Interviewer: The target is nucleoside triphosphate pyrophosphatase from Pseudomonadota.

Target sequence: MTATETPLSDASPSLILASGSRTRAKMLADAGLHVRVQPAAVDETPVKDGLLGEGAPPRDIADSLAELKARNISALYPEALVIGADQVLAVDGTVMSKSASRGDAAEQLASLAGRTHRLVSAVVLMRGYQVLWRFVDTATLAMRPLDASEIDTYLDRAGDAVLDSVGAYQLEGLGAQLFDRVSGDFFTILGLPLLPLLAQLRLMGVRVL

Starting minibinder: MLVVIFFYLPDGEPLQIVVKVKSEEEYEELVEFAKKFAEENNVKAEVFPVSRRAPFSDRYFRRRR

Predicted structure:
Amino acid sequence: MTATETPLSDASPSLILASGSRTRAKMLADAGLHVRVQPAAVDETPVKDGLLGEGAPPRDIADSLAELKARNISALYPEALVIGADQVLAVDGTVMSKSASRGDAAEQLASLAGRTHRLVSAVVLMRGYQVLWRFVDTATLAMRPLDASEIDTYLDRAGDAVLDSVGAYQLEGLGAQLFDRVSGDFFTILGLPLLPLLAQLRLMGVRVL
Amino acid sequence: MLVVIFFYLPDGEPLQIVVKVKSEEEYEELVEFAKKFAEENNVKAEVFPVSRRAPFSDRYFRRRR
């Protein structure tokens, strides 16, 4: 594989997404941004568990994990503008992790069925060793009652891609069939508070239009 | 207070250490450990508290040649 292109960067800083989320990368690309994707080498589990043990609310967990990912990449690319992001699912005082298997996803969906949960999405902008900006947004989702047969049919049709999302659903796809009501920003639900991020990027000289 | 340390090793993924500290004295001891380790091993290190409240004063130690 050969990289032969010289970046055009007259007025705009290099922009790196410190996330392996294909959905976040797609949102940024579709918005017209030229973003390098560099997933952070962060073991999130001990950090999340430690924050939960201290009683941190979901917004603080999401914000801290977003910053950690940004900082991990910014240490490697200190001149770049780094976007860190994270999303947590909270229901009745519990914070959920991504499912490791279809079976885990089925159990997770069964536990959410008929209940209201929150998706808390955080974004952090970092350059060098400094956080330049941060934002956290929350959406509320009421999942309709679902029986085991409906959950099985959903997972069969949605495929394994939904395991990459907390809650084992993608609202922009077949996941729309799981909900009676959603309240909040669409991009926030998908995993990134995109509109505030784009506004801030424009203020920092990253202009698409 | 939860503190994350990254040591950026020459090859492979960064070494991540997660430590719960109970006091400023423990935090300063941890910072000094990270500084000494980074200097003795010629690696970059980053120490920061993981807190939404207000970012702690970030501690970043690196050696350059």
């Amino acid at each position: 594989m050969t990289a032969t292109e010289t970046p055009l960067s007259d007025a705009s800083p290099s922009l790196i997404l410190a996330s392996g989320s294909r959905t976040r990368a797609k949102m940024l690309a579709d918005a017209g941004l030229h973003v390098r994707v560099q997933p952070a080498a962060v073991d999130e589990t001990p950090v999340k568990d430690g924050l939960l043990g201290e009683g941190a609310p979901p917004r603080d967990i999401a914000d801290s994990l977003a910053e950690l990912k940004a900082r991990n990449i910014s240490a490697l690319y200190p001149e770049a503008l780094v976007i860190g992001a994270d999303q947590v699912l909270a229901v009745d005082g519990t914070v959920m992790s991504k499912s490791a298997s279809r079976g885990d996803a089925a159990e997770q969906l069964a536990s959410l069925a008929g209940r209201t949960h929150r998706l808390v999405s955080a974004v952090v902008l970092m350059r060098g060793y400094q956080v330049l900006w941060r934002f956290v947004d929350t959406a509320t989702l009421a999942m309709r009652p679902l029986d085991a047969s409906e959950i099985d049919t959903y997972l069969d049709r949605a495929g394994d891609a939904v395991l990459d999302s907390v809650g084992a659903y993608q609202l922009e796809g077949l996941g729309a069939q799981l909900f009676d009501r959603v309240s909040g920003d669409f991009f926030t639900i998908l995993g990134l508070p995109l509109l505030p991020l784009l506004a801030q990027l424009r203020l920092m000289g990253v202009r698409v239009l | 207070m939860l503190v994350v340390i990254f040591f950026y090793l020459p090859d492979g993924e960064p070494l991540q250490i997660v430590v719960k500290v109970k006091s400023e004295e423990e935090y300063e001891e941890l910072v000094e450990f990270a500084k000494k380790f980074a200097e003795e091993n010629n690696v970059k290190a980053e120490v920061f508290p993981v807190s939404r409240r207000a970012p702690f004063s970030d501690r970043y130690f690196r050696r350059r040649r």

Designer: All structures and binding effects discussed here are computed predictions, not experimental measurements.

Interviewer: What happens with L2S?

Designer: Binder Leu2, on the first strand, lies against target Val47, Gly50 and Leu51, and its backbone hydrogen-bonds to Glu54. The mutant ranks lower than the starting design and is dropped. Serine only grazes target Gly50 and Glu54, and the binder shifts position. It is probably too small and polar to cover this hydrophobic patch of helix.

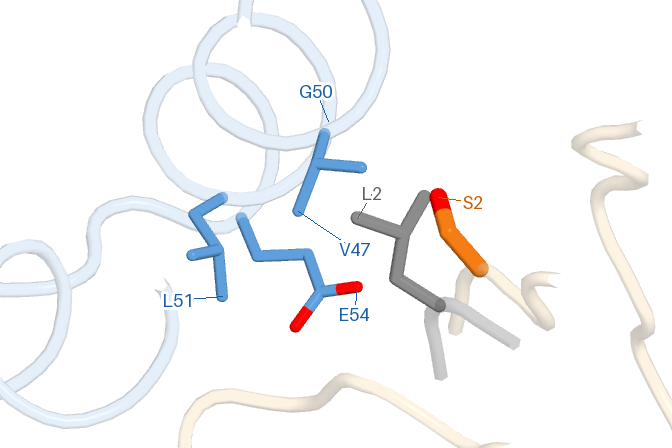
L2S beside target Val47, Gly50, Leu51 and Glu54, with the old side chain gray, the new one orange and target residues blue. These views use one predicted model apiece and draw its polar contacts as dashes; the text counts only contacts that most of the models share.

Interviewer: How about V4K+R64D?

Designer: Binder Val4 rests on target Leu68, while binder Arg64, in a loop, has no lasting contact. The pair is predicted to diminish binding greatly and is discarded. No reliable bound arrangement emerges, so there are no new contacts to read. Burying a charged lysine against leucine is a plausible cause, but the replacements aren't separated.

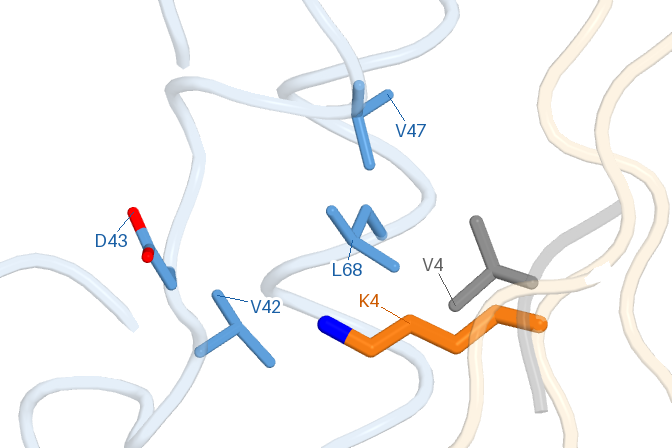
V4K with target Val42, Asp43, Val47 and Leu68.

Interviewer: What does E46L do?

Designer: Binder Glu46, on the third strand, lies against target Arg71 and forms a salt bridge with it. The mutant ranks far higher and becomes the working design. Leucine still touches Arg71, and hydrogen bonds appear from binder Tyr8, Val50 and Ser51 to target Asn72, Ser64 and Glu54, respectively, though Val50 leaves target Leu51. Arginine has a long hydrocarbon stem, and covering it may seat the binder better than pairing with its charge here.

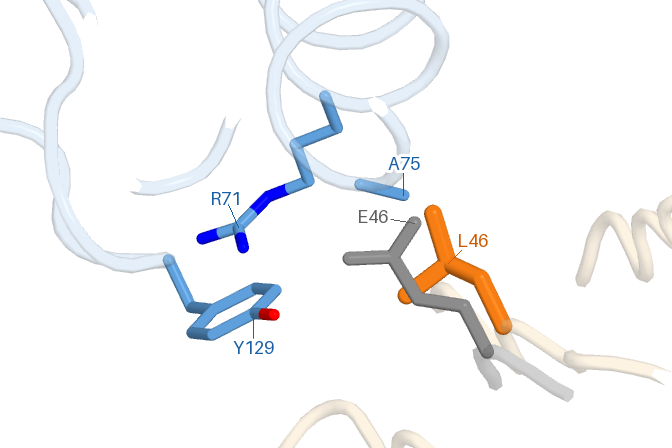
E46L with target Arg71, Ala75 and Tyr129.

Interviewer: And R52I on that background?

Designer: Binder Arg52, in a loop, touches target Asp60 and forms salt bridges with Asp63 and Glu67, close to the target's like-charged Arg134. This mutant is predicted to bind more weakly, so arginine stays. Isoleucine only brushes Asp60, and binder Ser51 loses its bond to target Glu54. A short, neutral side chain seems a poor match for this mostly acidic patch.

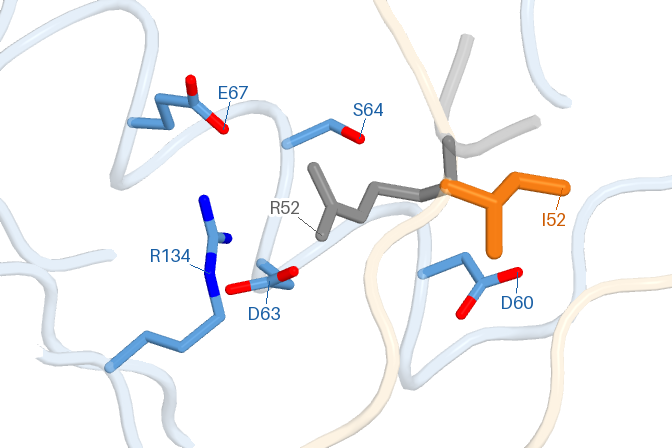
R52I with target Asp60, Asp63, Glu67 and Arg134.

Interviewer: How does F6S fare?

Designer: Binder Phe6, on the first strand, nestles against target Val42, Leu68 and Asn72. The replacement is predicted to diminish binding and isn't kept. Serine hydrogen-bonds to Asn72 but no longer reaches Val42 or Leu68. The new bond apparently cannot repay the lost hydrophobic contact.

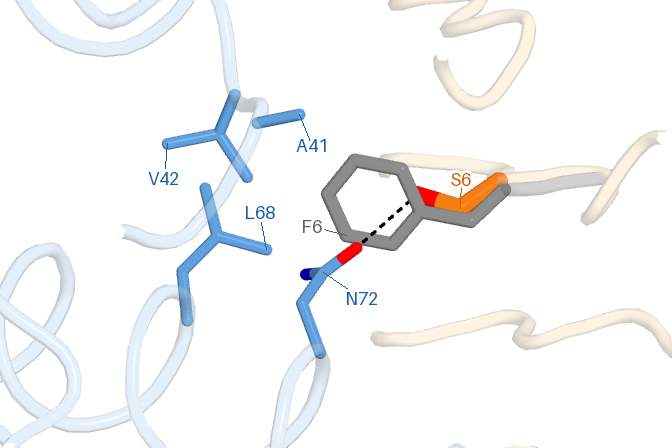
F6S with target Ala41, Val42, Leu68 and Asn72.

Interviewer: What about F6I?

Designer: It replaces the same ring, which spans target Val42, Leu68 and Asn72. The mutant ranks lower, and binder Phe6 remains. Isoleucine touches only Asn72, which suggests that being hydrophobic is insufficient here without the ring's reach and shape.

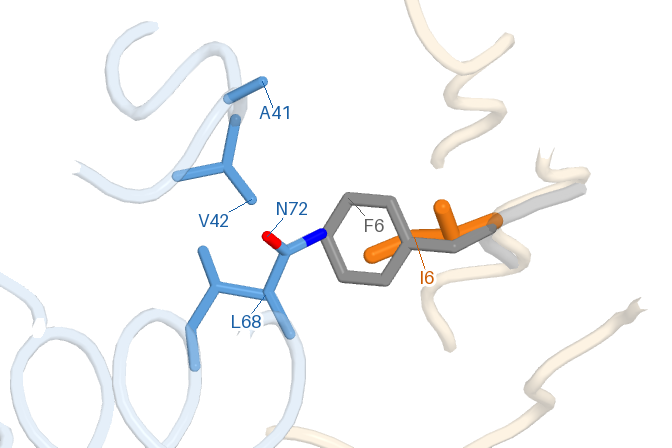
F6I with target Ala41, Val42, Leu68 and Asn72.

Interviewer: What comes of L2A+R52M?

Designer: Binder Leu2 covers target Val47, Gly50 and Leu51, and binder Arg52 meets target Asp60, Asp63 and Glu67. The mutant is predicted to bind more weakly and is set aside. Alanine makes only faint contact with target Glu54, while methionine reaches Asp60 but cannot form salt bridges. Either loss could contribute, in keeping with the earlier mutants at these positions.

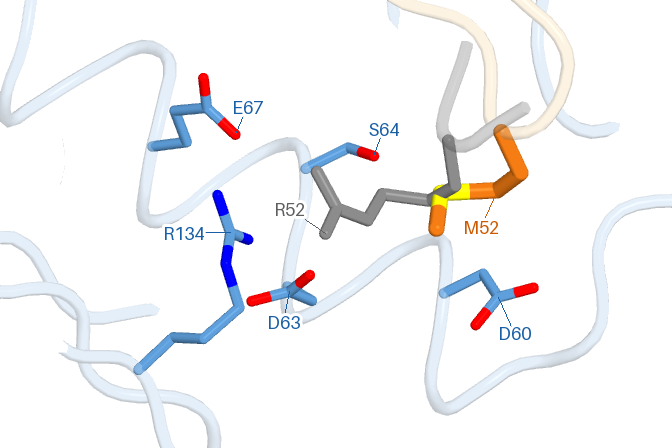
R52M with target Asp60, Asp63, Glu67 and Arg134.

Interviewer: And P14N?

Designer: Binder Pro14, on the second strand, sits against target Ala41. Predicted binding is essentially unchanged, so the working design keeps proline. Asparagine preserves the contact and adds a hydrogen bond to the Ala41 backbone. That bond may merely replace one that both groups would otherwise make with water.

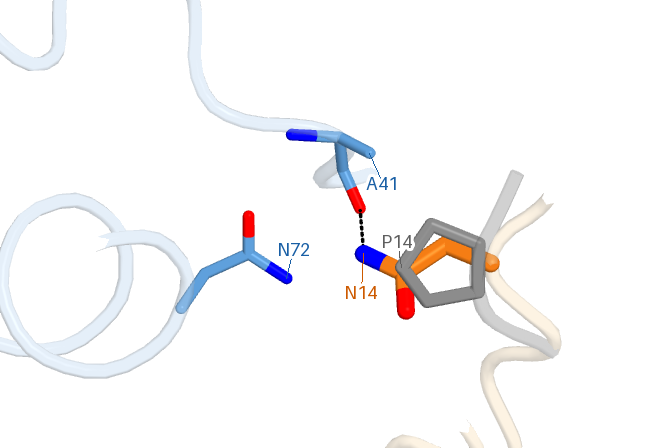
P14N with target Ala41 and Asn72.

Interviewer: How does P14Q compare?

Designer: Again the starting point is binder Pro14 against target Ala41. This replacement is predicted to boost binding and joins E46L in the working design. Glutamine retains Ala41 and hydrogen-bonds to target Asn72. Elsewhere, binder Val50 regains target Leu51, and binder Tyr60 bonds to target Arg71. Glutamine is one carbon longer than asparagine, which probably lets the same amide group reach a more useful partner.

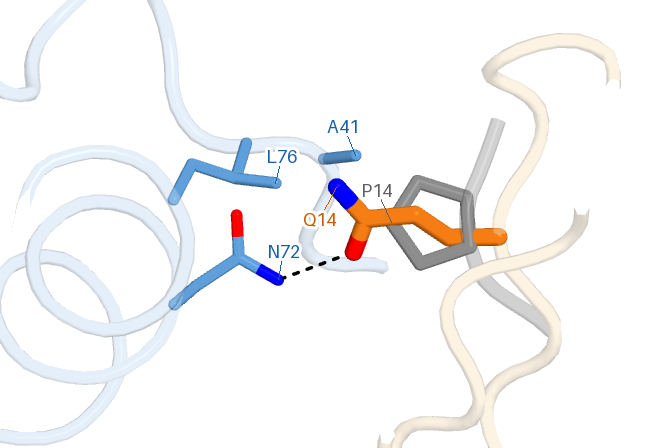
P14Q with target Ala41, Asn72 and Leu76.

Interviewer: What does I17L do?

Designer: Binder Ile17, on the second strand, makes no persistent contact with the target. The mutant ranks about level and isn't adopted. Leucine stays out of the interface too, so this conservative swap presumably changes little that the target encounters.

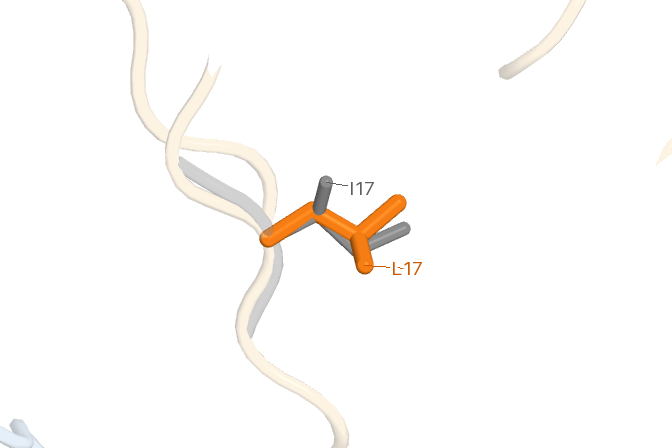
I17L, with no target residue near enough to be drawn.

Interviewer: How about Y60I?

Designer: Binder Tyr60, on the fourth strand, hydrogen-bonds to target Arg71 and leans on Tyr129. Predicted binding holds steady, and tyrosine stays. Isoleucine keeps the Tyr129 contact without the hydrogen bond, while binder Lys44 settles against target Ala75. The bond may be dispensable, or the added contact may offset its loss.

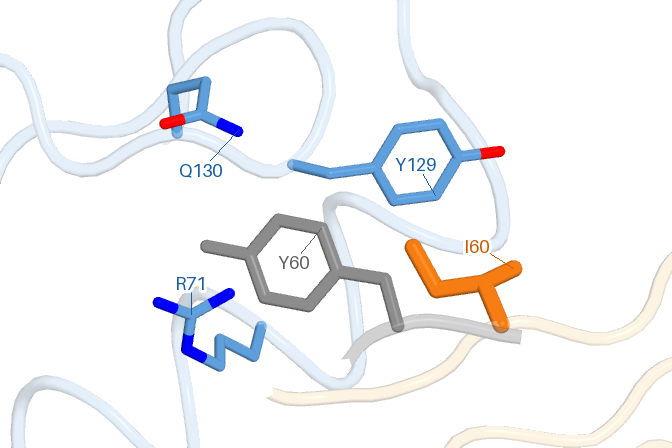
Y60I with target Arg71, Tyr129 and Gln130.

Interviewer: What happens with F6L+Q16Y?

Designer: Binder Phe6 meets target Val42, Leu68 and Asn72. Binder Gln16, on the second strand, touches target Asp43 and hydrogen-bonds to its backbone. The mutant ranks lower, so neither replacement is kept. Tyrosine preserves the Asp43 interactions and adds Val42, but leucine holds only Asn72, and binder Gln14 slips off target Ala41. Losing the phenylalanine ring is a likely cause given F6S and F6I, though the effect of Q16Y alone is unknown.

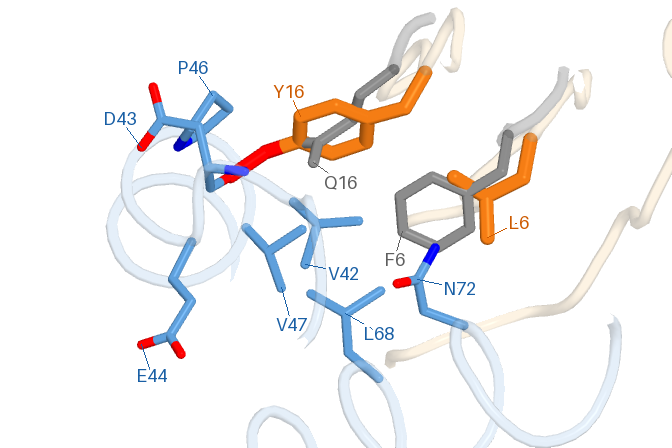
F6L+Q16Y with target Val42, Asp43, Leu68 and Asn72.

Interviewer: And R52K?

Designer: Binder Arg52 touches target Asp60 and pairs with Asp63 and Glu67. The mutant is predicted to bind about as tightly, and arginine is retained. Lysine keeps the Asp60 contact and the Asp63 salt bridge, though not the bridge to Glu67. Alongside isoleucine and methionine, this suggests that positive charge matters more than which residue supplies it.

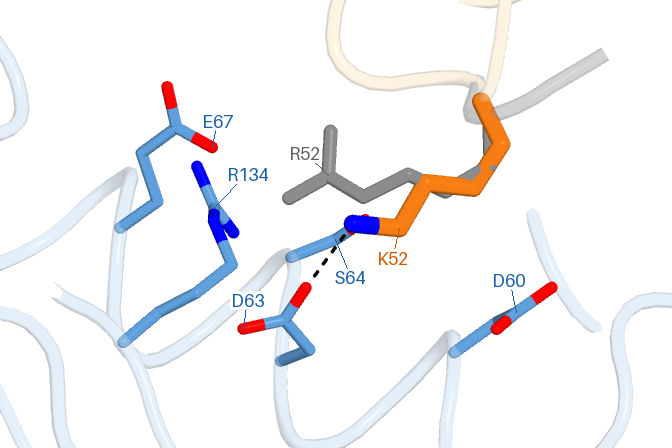
R52K with target Asp60, Asp63, Glu67 and Arg134.

Interviewer: How does Y8L+D58K fare?

Designer: Binder Tyr8, on the first strand, covers target Ala75 and Leu76 and hydrogen-bonds to the Asn72 backbone. Binder Asp58, in a loop, forms a salt bridge with target Arg71 but sits near the like-charged Glu67. Together the replacements are predicted to diminish binding, and both are dropped. Leucine merely skims Leu76, lysine finds no stable partner, and binder Leu46 loses Arg71. Either the missing tyrosine or a positive charge near Arg71 could be responsible.

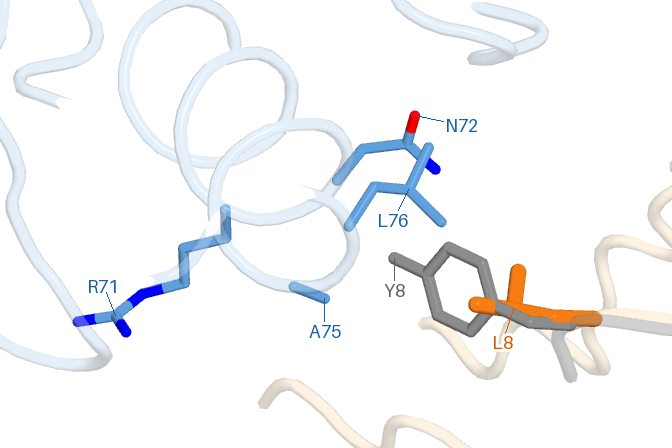
Y8L with target Arg71, Asn72, Ala75 and Leu76.

Interviewer: What about F48S+D58P?

Designer: Binder Phe48, on the third strand, lies across target Glu67, Leu68 and Arg71, and binder Asp58 pairs with that arginine near Glu67. The mutant is predicted to bind more tightly and becomes the working design. Serine hydrogen-bonds to Arg71, proline rests against it, and binder Val50 now reaches target Leu68. Removing the ring may make room, and removing the acid may ease repulsion from Glu67, but neither replacement can be credited alone.

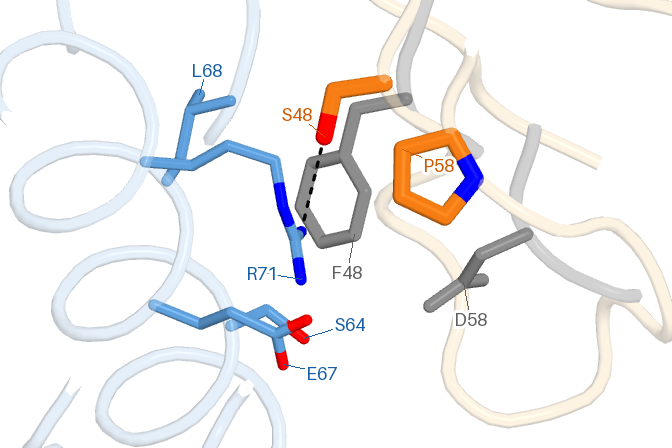
F48S+D58P with target Ser64, Glu67, Leu68 and Arg71.

Interviewer: What does R53Y do?

Designer: Binder Arg53, in a loop, has only glancing contact with target Glu54. The ranking hardly moves, and the replacement is left out. Tyrosine brushes target Asp60 instead. Nearby, binder Val50 trades target Leu68 for Val47, binder Arg52 trades target Asp60 for Arg134, and binder Ser51 loses its hydrogen bond. The contacts don't show why these shifts even out.

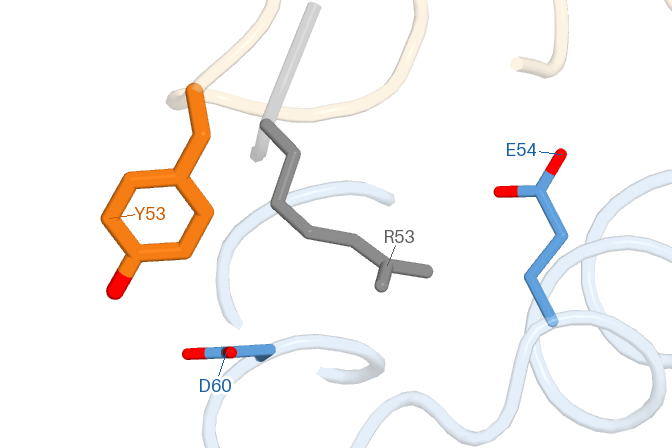
R53Y with target Glu54 and Asp60.

Interviewer: And K20N?

Designer: Binder Lys20, on the second strand, has no regular partner on the target. Predicted binding is about the same, so lysine stays. Asparagine just reaches target Glu54, probably too lightly to matter.

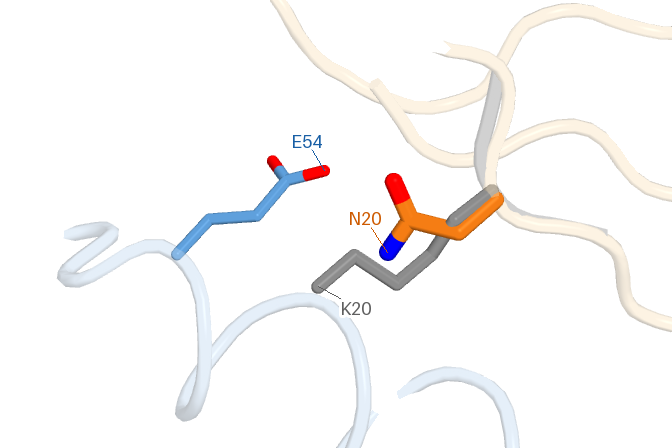
K20N with target Glu54.

Interviewer: Which design is best overall?

Designer: The one carrying P14Q+E46L+F48S+D58P. It ranks far higher than the start, and its interface is predicted with confidence.

Final sequence: MLVVIFFYLPDGEQLQIVVKVKSEEEYEELVEFAKKFAEENNVKALVSPVSRRAPFSPRYFRRRR

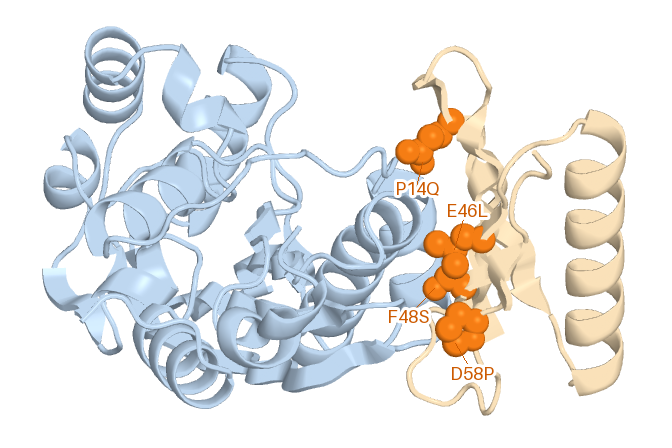
The whole final complex, with the target pale blue, the binder pale orange and side chains that differ from the start as orange spheres.

Interviewer: So what does this target want from a binder?

Designer: The predictions favor a hydrophobic face on the binder's first strand: Leu2 against target Val47 and Leu51, Val4 against target Leu68, Phe6 reaching target Val42 and Leu68, and Tyr8 over target Ala75 and Leu76. The case is clearest for positions 2 and 6, since 4 and 8 change only in paired replacements.

Around target Arg71, they favor neutral binder side chains over acidic ones: leucine at 46 above all, then serine at 48 together with proline at 58. Positive charge suits binder position 52, where arginine or lysine meets target Asp63, and glutamine at binder position 14 has the length to reach target Asn72. Binder positions 17, 20, 53 and 60 tolerate the replacements tried.

The predictions argue against shrinking binder Leu2, giving up the Phe6 ring or neutralizing position 52, and less certainly against lysine at 4 or 58 and a smaller residue at 8.